Mutating a nanobody against an ABM domain-containing protein

The starting design was a nanobody that lay across an exposed strand of an ABM domain-containing protein and the helices beside it. All structures and binding effects described here were computed, and none was measured.

Target: MTISVIANIKAKSDQKETLEALLKSVIEPTLQEEGCLKYELYISENDSSRYFFLEEWRSREDLNIHLASDYIQSLFGNIQSLIESSDIVEIKKI

Starting nanobody: QVQLVESGGGLVQVGGSLRLSCVVSGSESILIIMGWYRQAPGKRREMVADILINGTANYAGSVKGRFTISRDNAKKTSYLQMNNVKPEDTGVYYCRLQDFQTYWGQGTQVTVSS

Modelled complex:
């Protein structure tokens, strides 16, 4: 059973461009993970400092491998001071 | 919004055991790194243990072999099993949650008595 995820990340007002560059930098490595079925970055139409990842993973194990990977852990450390708020939620089609 | 609530602290005799729990509420977010830090009087807060979502755990050298961290992802809870406690384990234990941001609990006192 696949796992669907939405990440919602709000940049601090003066950090949008730096955050965007860092978020973009993990797209290609993530797409190369065997368990990654979808990994797309979006910006809110109503808030130009709010970003969304729409993700789909082959399994929960594969999602956990991604989240525990060195490059994602590095991303978390690098963006911590750049963001105002965030969440990463699992979702299910109803 | 996000709340981390510690429980299980208290008085324990040297050589004894104590189990701390931390429940995360107010967030539907995936809990990526959960951990425990402690602070003794007059000292700075130090890492005790953390555990990644995939179950990989890391320990401070001073507690390795005596403490075990675990997590229940469904219950949004982390546990710190403290065995063979020593006087130097006395302090306030803080639950930590890290995803893109870092969150702290209010702390729970652990006192090791001889």
């Amino acid at each position: 059973m696949t796992i669907s995820v939405i990440a919602n990340i709000k940049a601090k007002s003066d950090q949008k461009e730096t955050l965007e560059a860092l978020l973009k930098s993990v797209i290609e490595p993530t797409l190369q993970e065997e368990g990654c079925l979808k990994y797309e970055l979006y910006i809110s139409e109503n808030d130009s400092s709010r970003y969304f990842f729409l993700e789909e993973w082959r399994s929960r194990e594969d999602l956990n491998i991604h989240l525990a990977s060195d490059y994602i852990q590095s991303l978390f450390g690098n963006i911590q001071s750049l963001i105002e708020s965030s969440d990463i939620v699992e979702i299910k089609k109803i | 919004q996000v709340q981390l609530v510690e429980s299980g602290g208290g008085l324990v005799q040297v050589g004894g055991s104590l189990r701390l729990s931390c429940v995360v509420s107010g967030s539907e977010s995936i809990l990526i790194i959960m951990g425990w830090y402690r602070q003794a009087p007059g000292k700075r807060r130090e890492m005790v243990a953390d555990i990644l979502i995939n179950g990989t755990a890391n320990y401070a050298g001073s507690v390795k072999g005596r403490f075990t961290i675990s997590r229940d992802n469904a219950k949004k809870t982390s546990y710190l099993q403290m065995n063979n406690v020593k006087p130097e384990d006395t302090g306030v234990y803080y639950c930590r949650l890290q995803d893109f941001q870092t969150y702290w609990g209010q702390g729970t006192q652990v006192t090791v008595s001889s």

Numbering is sequential along each chain, with no antibody scheme applied. In CDR1, S29 and I30 hydrogen-bonded to the backbone of target strand residue I88, while I32 and I33 rested on the helical surface. CDR2 met the target helix carrying N64, L67 and A68. From CDR3, F100 sat in a hydrophobic pocket lined by target I9, F76, I79, I83 and I88, with Q101 bonded to the strand and T102 to target Q80.

The binder with S29→Y was predicted to bind far less avidly than the starting design. Serine had packed against target D87 and hydrogen-bonded to the I88 backbone, whereas tyrosine gave no reliable pose. A large ring may not fit so close to the strand.

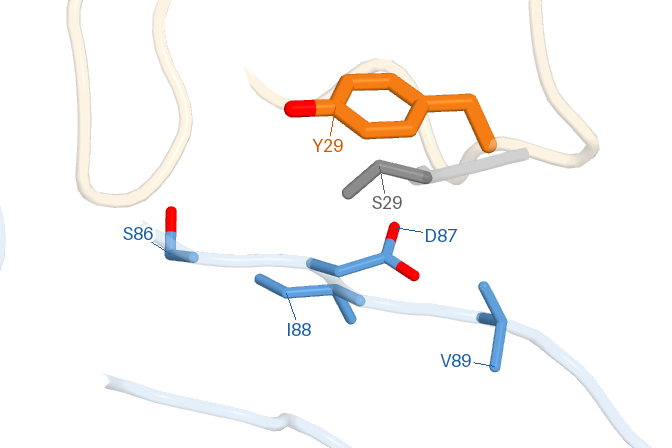
S29→Y near target S86, D87, I88 and V89, with the old side chain gray, the new one orange and target residues blue. In every panel, a dashed line is a polar contact in that particular model; a bond that most other predictions lack is treated as absent in the text.

Next came S29→M, I30→L and I32→F together, and the computed verdict was a large loss. The original residues had gripped the target strand and covered target L67 and F76, but the variant found no convincing placement. Added bulk at 29 or 32 was a plausible cause, though the mutations could not be separated.

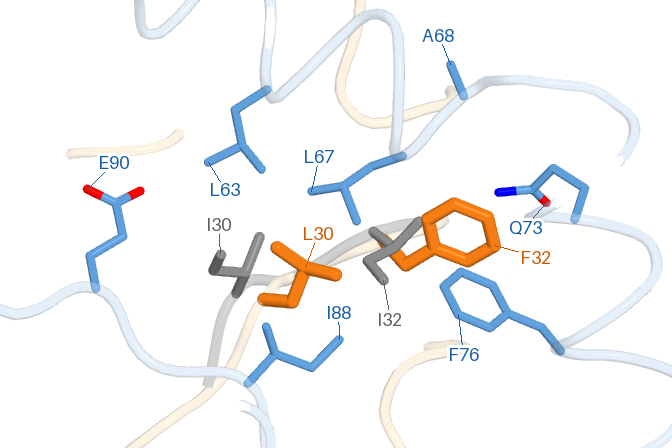
I30→L and I32→F, laid onto the earlier pose, near target L67, F76, I88 and E90.

Versus the starting design, the combination of I32→F, N54→D and N58→T was modelled as binding far worse. Again there was no dependable pose. N58 had made no steady contact, so suspicion fell more naturally on the ring at 32 or the new charge at 54, where asparagine had packed on target A68.

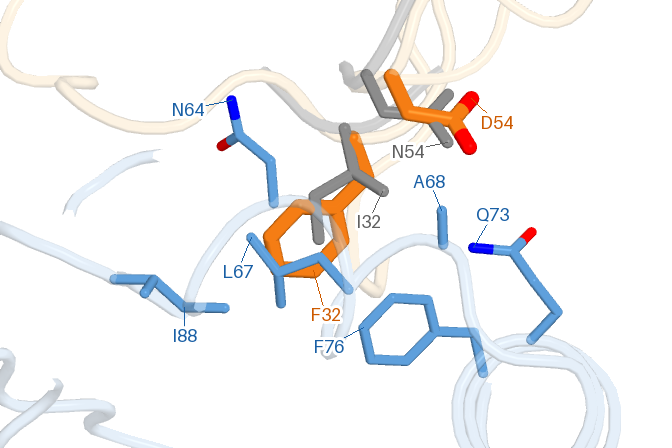
I32→F and N54→D with target N64, L67, A68 and F76.

Judged against the starting design, I30→L, Q98→R and D99→N conferred greatly improved predicted binding. L30 kept the backbone pairing with target I88 and the packing on I88 and E90, while giving up V5 and L67. Q98 had only grazed target Q80, but the longer arginine hydrogen-bonded to the backbone of target Q73. N99 remained marginal, though removing a charge near the hydrophobic pocket may have helped. Nearby, Q101 exchanged its bond to the target E84 backbone for another to S86. No single mutation could claim the credit, and all three went forward in the best design so far.

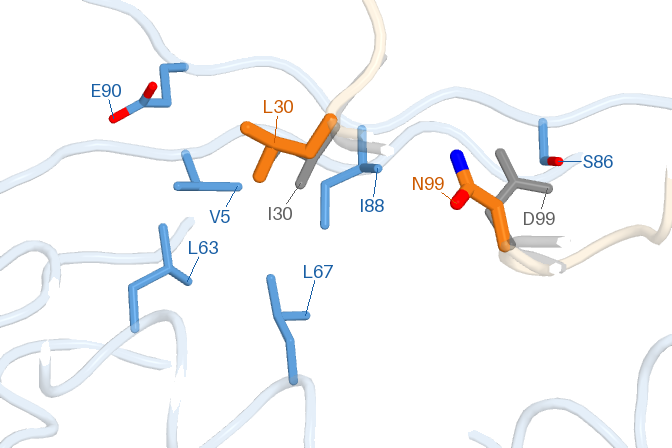
I30→L and D99→N near target L67, S86, I88 and E90.

With L30→T, N99→K and T102→S, the expectation was much weaker binding. The modelling could not settle on a pose. Threonine offered less hydrophobic surface to target I88, lysine returned a charge to position 99, and serine trimmed the residue bonded to target Q80. Any of these could have mattered.

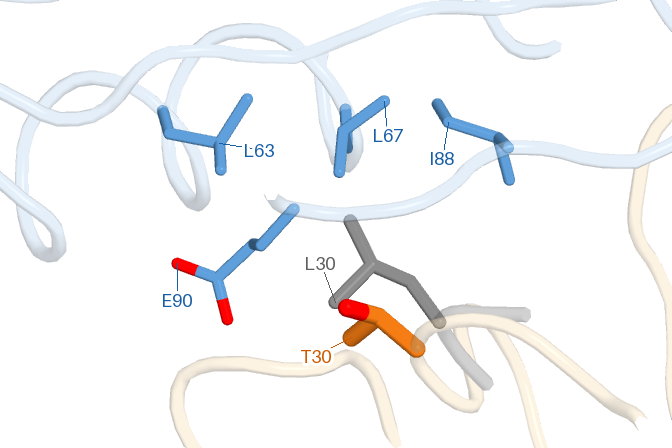
L30→T, laid onto the earlier pose, near target L63, L67, I88 and E90.

The short version for S29→T, F100→Y and T102→D was that binding was predicted to be far worse. T29 now made the backbone pairing with target I88 and reached V89 and E90, while L30 lost its pairing, suggesting that CDR1 had slipped along the strand. Y100 kept most of the pocket contacts but brought a hydroxyl into greasy surroundings. D102 packed on target Q80 without threonine's hydrogen bond.

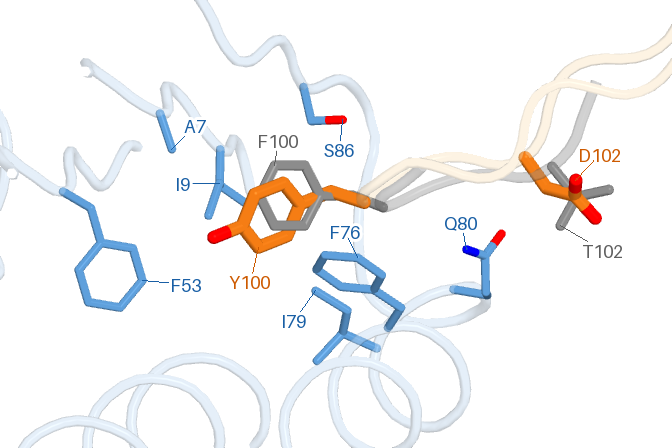
F100→Y and T102→D with target A7, I9, F76, I79 and Q80.

The binder carrying T102→E alone was expected to bind less avidly than the best design so far. Threonine's hydrogen bond to target Q80 gave way to a glancing contact, and L30 lost its packing on target E90. A short hydroxyl side chain seemed to suit this spot better than a long acid.

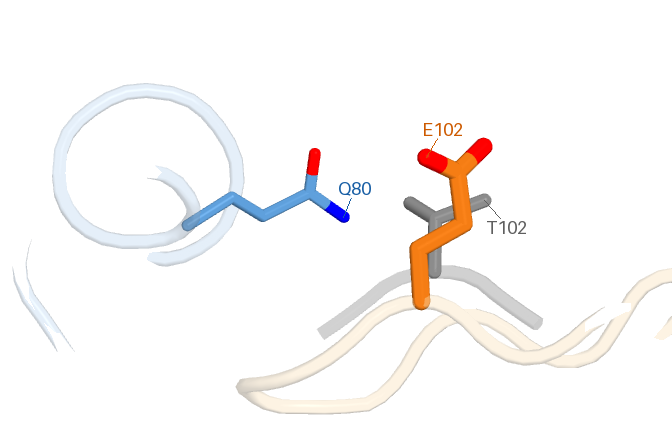
T102→E beside target Q80.

For I53→T, the computed verdict was a large loss. Isoleucine had packed on target N64 and L67, and threonine kept only N64. Binder I33 also came off target Q73, and N54 off A68. Covering L67 apparently needed the larger hydrophobic side chain, which may also have steadied its neighbours.

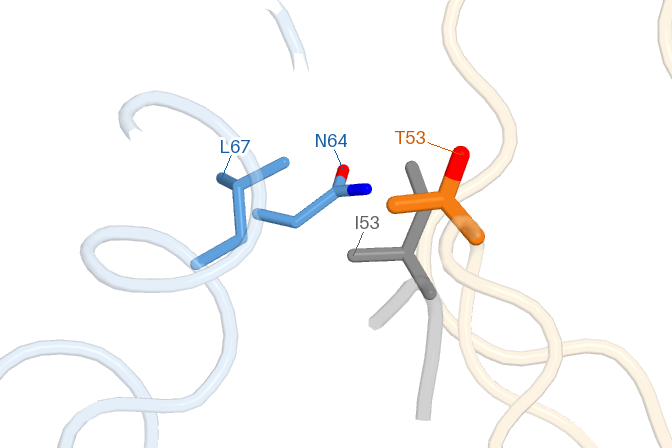
I53→T beside target N64 and L67.

Versus the best design so far, F100→I bound better in the prediction. Isoleucine retained target I9, F76, I79 and S86, dropped A7 and I88, and picked up I83. Meanwhile S29 gained a hydrogen bond to target D87, although L30 lost its packing on I88. The compact, branched side chain may have seated the binder more comfortably than the ring had. I100 was carried forward.

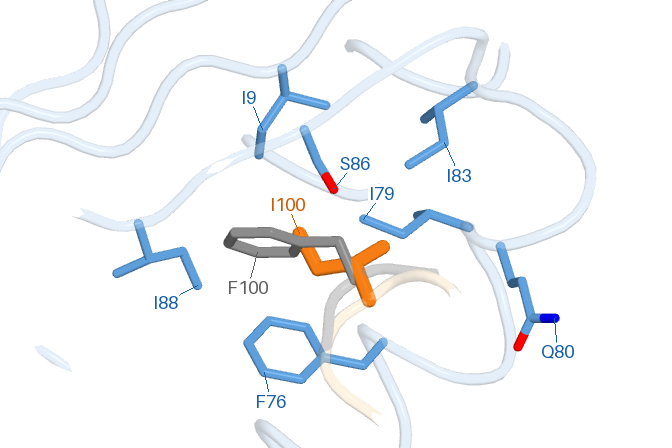
F100→I among target I9, F76, I79, I83, S86 and I88.

Judged against that design, S29→L conferred sharply diminished predicted binding. Leucine packed on target D87 but could not replace serine's hydrogen bonds to D87 and the I88 backbone. Q101 also lost a bond to target S86, and new contacts from L30 and N99 to target I88 did not compensate. As with tyrosine, the result suggested a need for something small and polar.

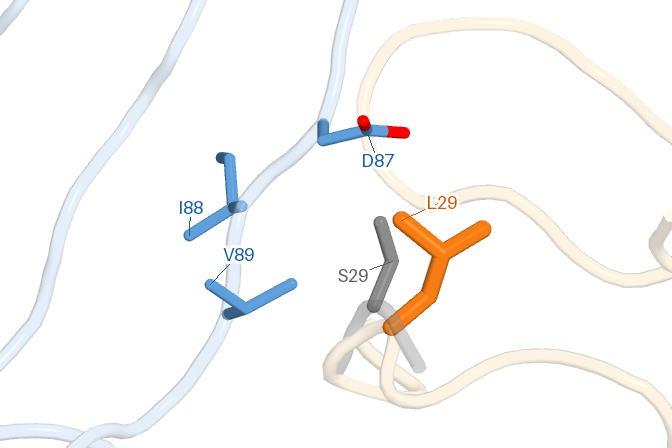
S29→L beside target D87, I88 and V89.

The forecast for I100→R was that it greatly weakened binding. The binder adopted a different pose, with arginine out of the pocket, packing on target L82, making a backbone hydrogen bond with Q15 and lying near the like charge of K12. Presumably the hydrophobic pocket could not accommodate a buried charge.

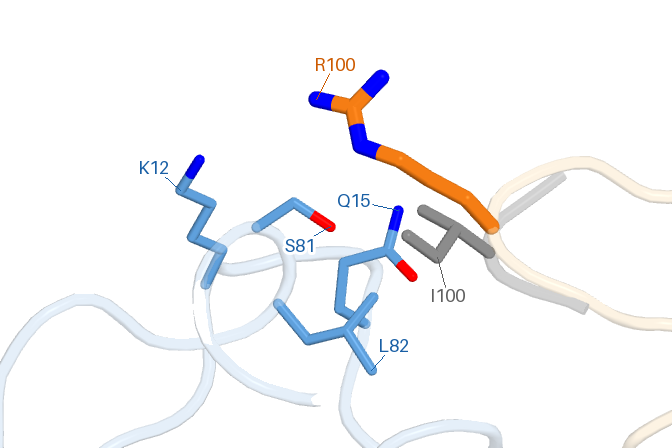
I100→R near target K12, Q15, S81 and L82, with the old binder laid onto the new pose.

For R98→L with I100→L, the modelled answer was, in short, worse binding. L100 kept all of isoleucine's pocket partners and added target I88. R98 by then only brushed target Q73, G77 and Q80, and leucine brushed just Q80. The contacts did not explain the decline, which could have come from either mutation.

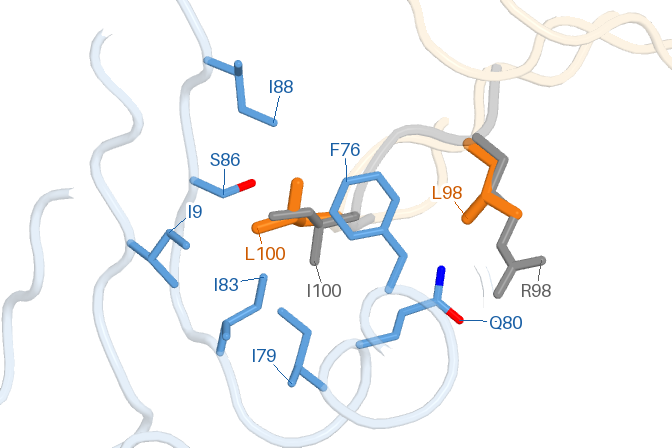
R98→L and I100→L with target I9, F76, I79, Q80, I83 and I88.

With I100→A, the binder was predicted to hold the target far less avidly than the best design so far. No trustworthy pose emerged. A methyl group could hardly span target I9, F76, I79 and I83 as isoleucine had, so the pocket seemed to need filling as well as a nonpolar occupant.

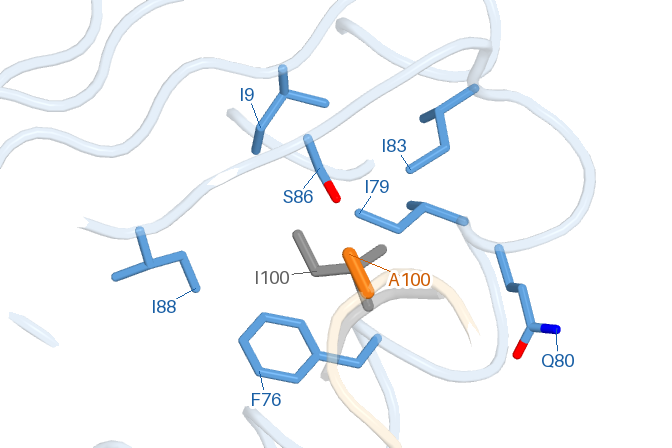
I100→A, laid onto the earlier pose, among target I9, F76, I79 and I83.

The pairing of I32→F with R98→I drew a computed verdict of a heavy loss. I32 had packed on target F76 and R98 had skimmed the same helical surface, but the variant could not be placed reliably. Every design containing F32 had fared this way, which suggested crowding, although that mutation was never tested alone.

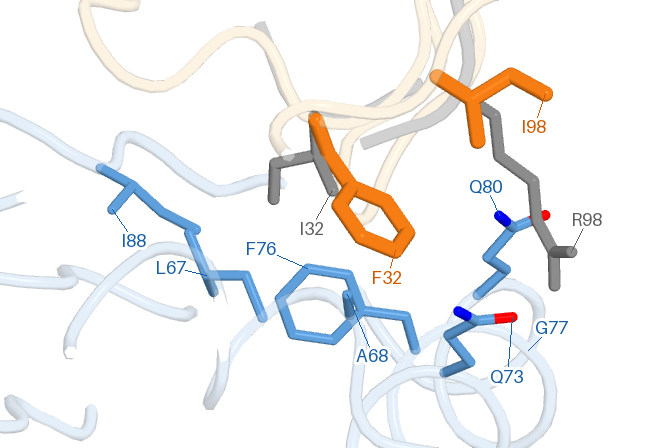
I32→F and R98→I near target L67, Q73, F76, G77 and Q80.

Against the best design so far, N54→L, N99→R and I100→S together were predicted to bind far worse. There was no credible pose. N54 had packed on target N64 and A68, while N99 had scarcely met target F76. Given the alanine result, a small polar serine in the pocket could have been enough, but the other mutations were not cleared.

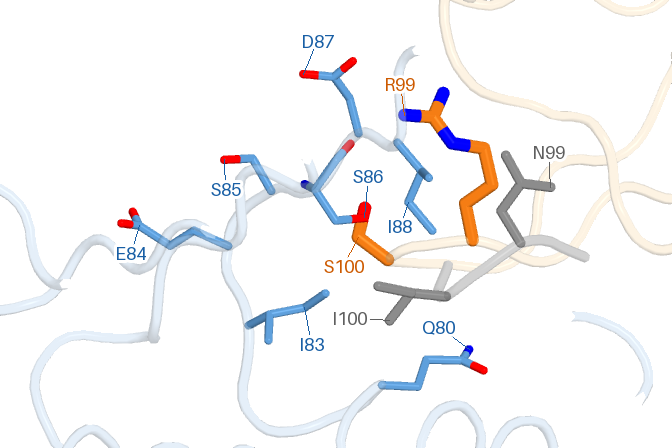
N99→R and I100→S, laid onto the earlier pose, near target Q80, I83, S86 and I88.

Judged against the best design so far, E28→D with I33→T conferred improved predicted binding. The shorter acid, like glutamate, only grazed target I88 and V89. T33 largely withdrew from target Q73, and binder L52 now packed there. A smaller residue at 33 may have let CDR2 settle closer, but the contact changes were modest and neither mutation was isolated. Both were kept.

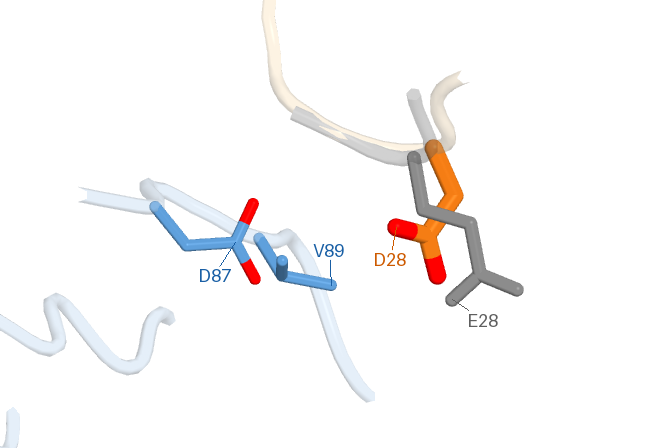
E28→D beside target D87 and V89.

That design was the best overall, with a confidently modelled interface and far better predicted binding than the start. It carried E28→D, I30→L, I33→T, Q98→R, D99→N and F100→I.

Final nanobody: QVQLVESGGGLVQVGGSLRLSCVVSGSDSLLITMGWYRQAPGKRREMVADILINGTANYAGSVKGRFTISRDNAKKTSYLQMNNVKPEDTGVYYCRLRNIQTYWGQGTQVTVSS

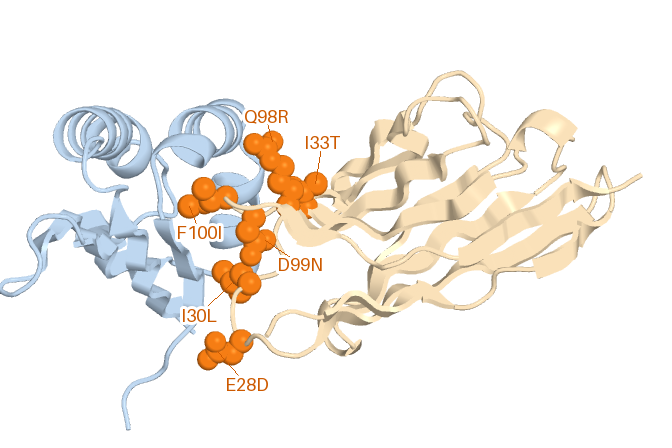
The final complex, with the target pale blue, the binder pale orange and side chains that differ from the start as orange spheres.

Taken together, the predictions favored a binder that filled the target's hydrophobic pocket and hydrogen-bonded along its exposed strand. Position 100 needed a substantial nonpolar side chain against target I9, F76, I79, I83 and I88, with isoleucine preferred to phenylalanine and both alanine and arginine strongly disfavored. At the strand, the favored arrangement was a small serine at 29 bonding to target D87 and I88, backbone pairing from residue 30 to I88, and Q101 bonding to S86. On the helices, I32 and I53 covered target L67, supported by L52 and N54 around A68.

The predictions argued against bulk at 29, a smaller polar residue at 53 and glutamate at 102, even though T102's bond to target Q80 was not among the final design's main contacts. Phenylalanine at 32 looked unwise on less direct evidence. D28, L30, T33, R98 and N99 were favored only as parts of combinations.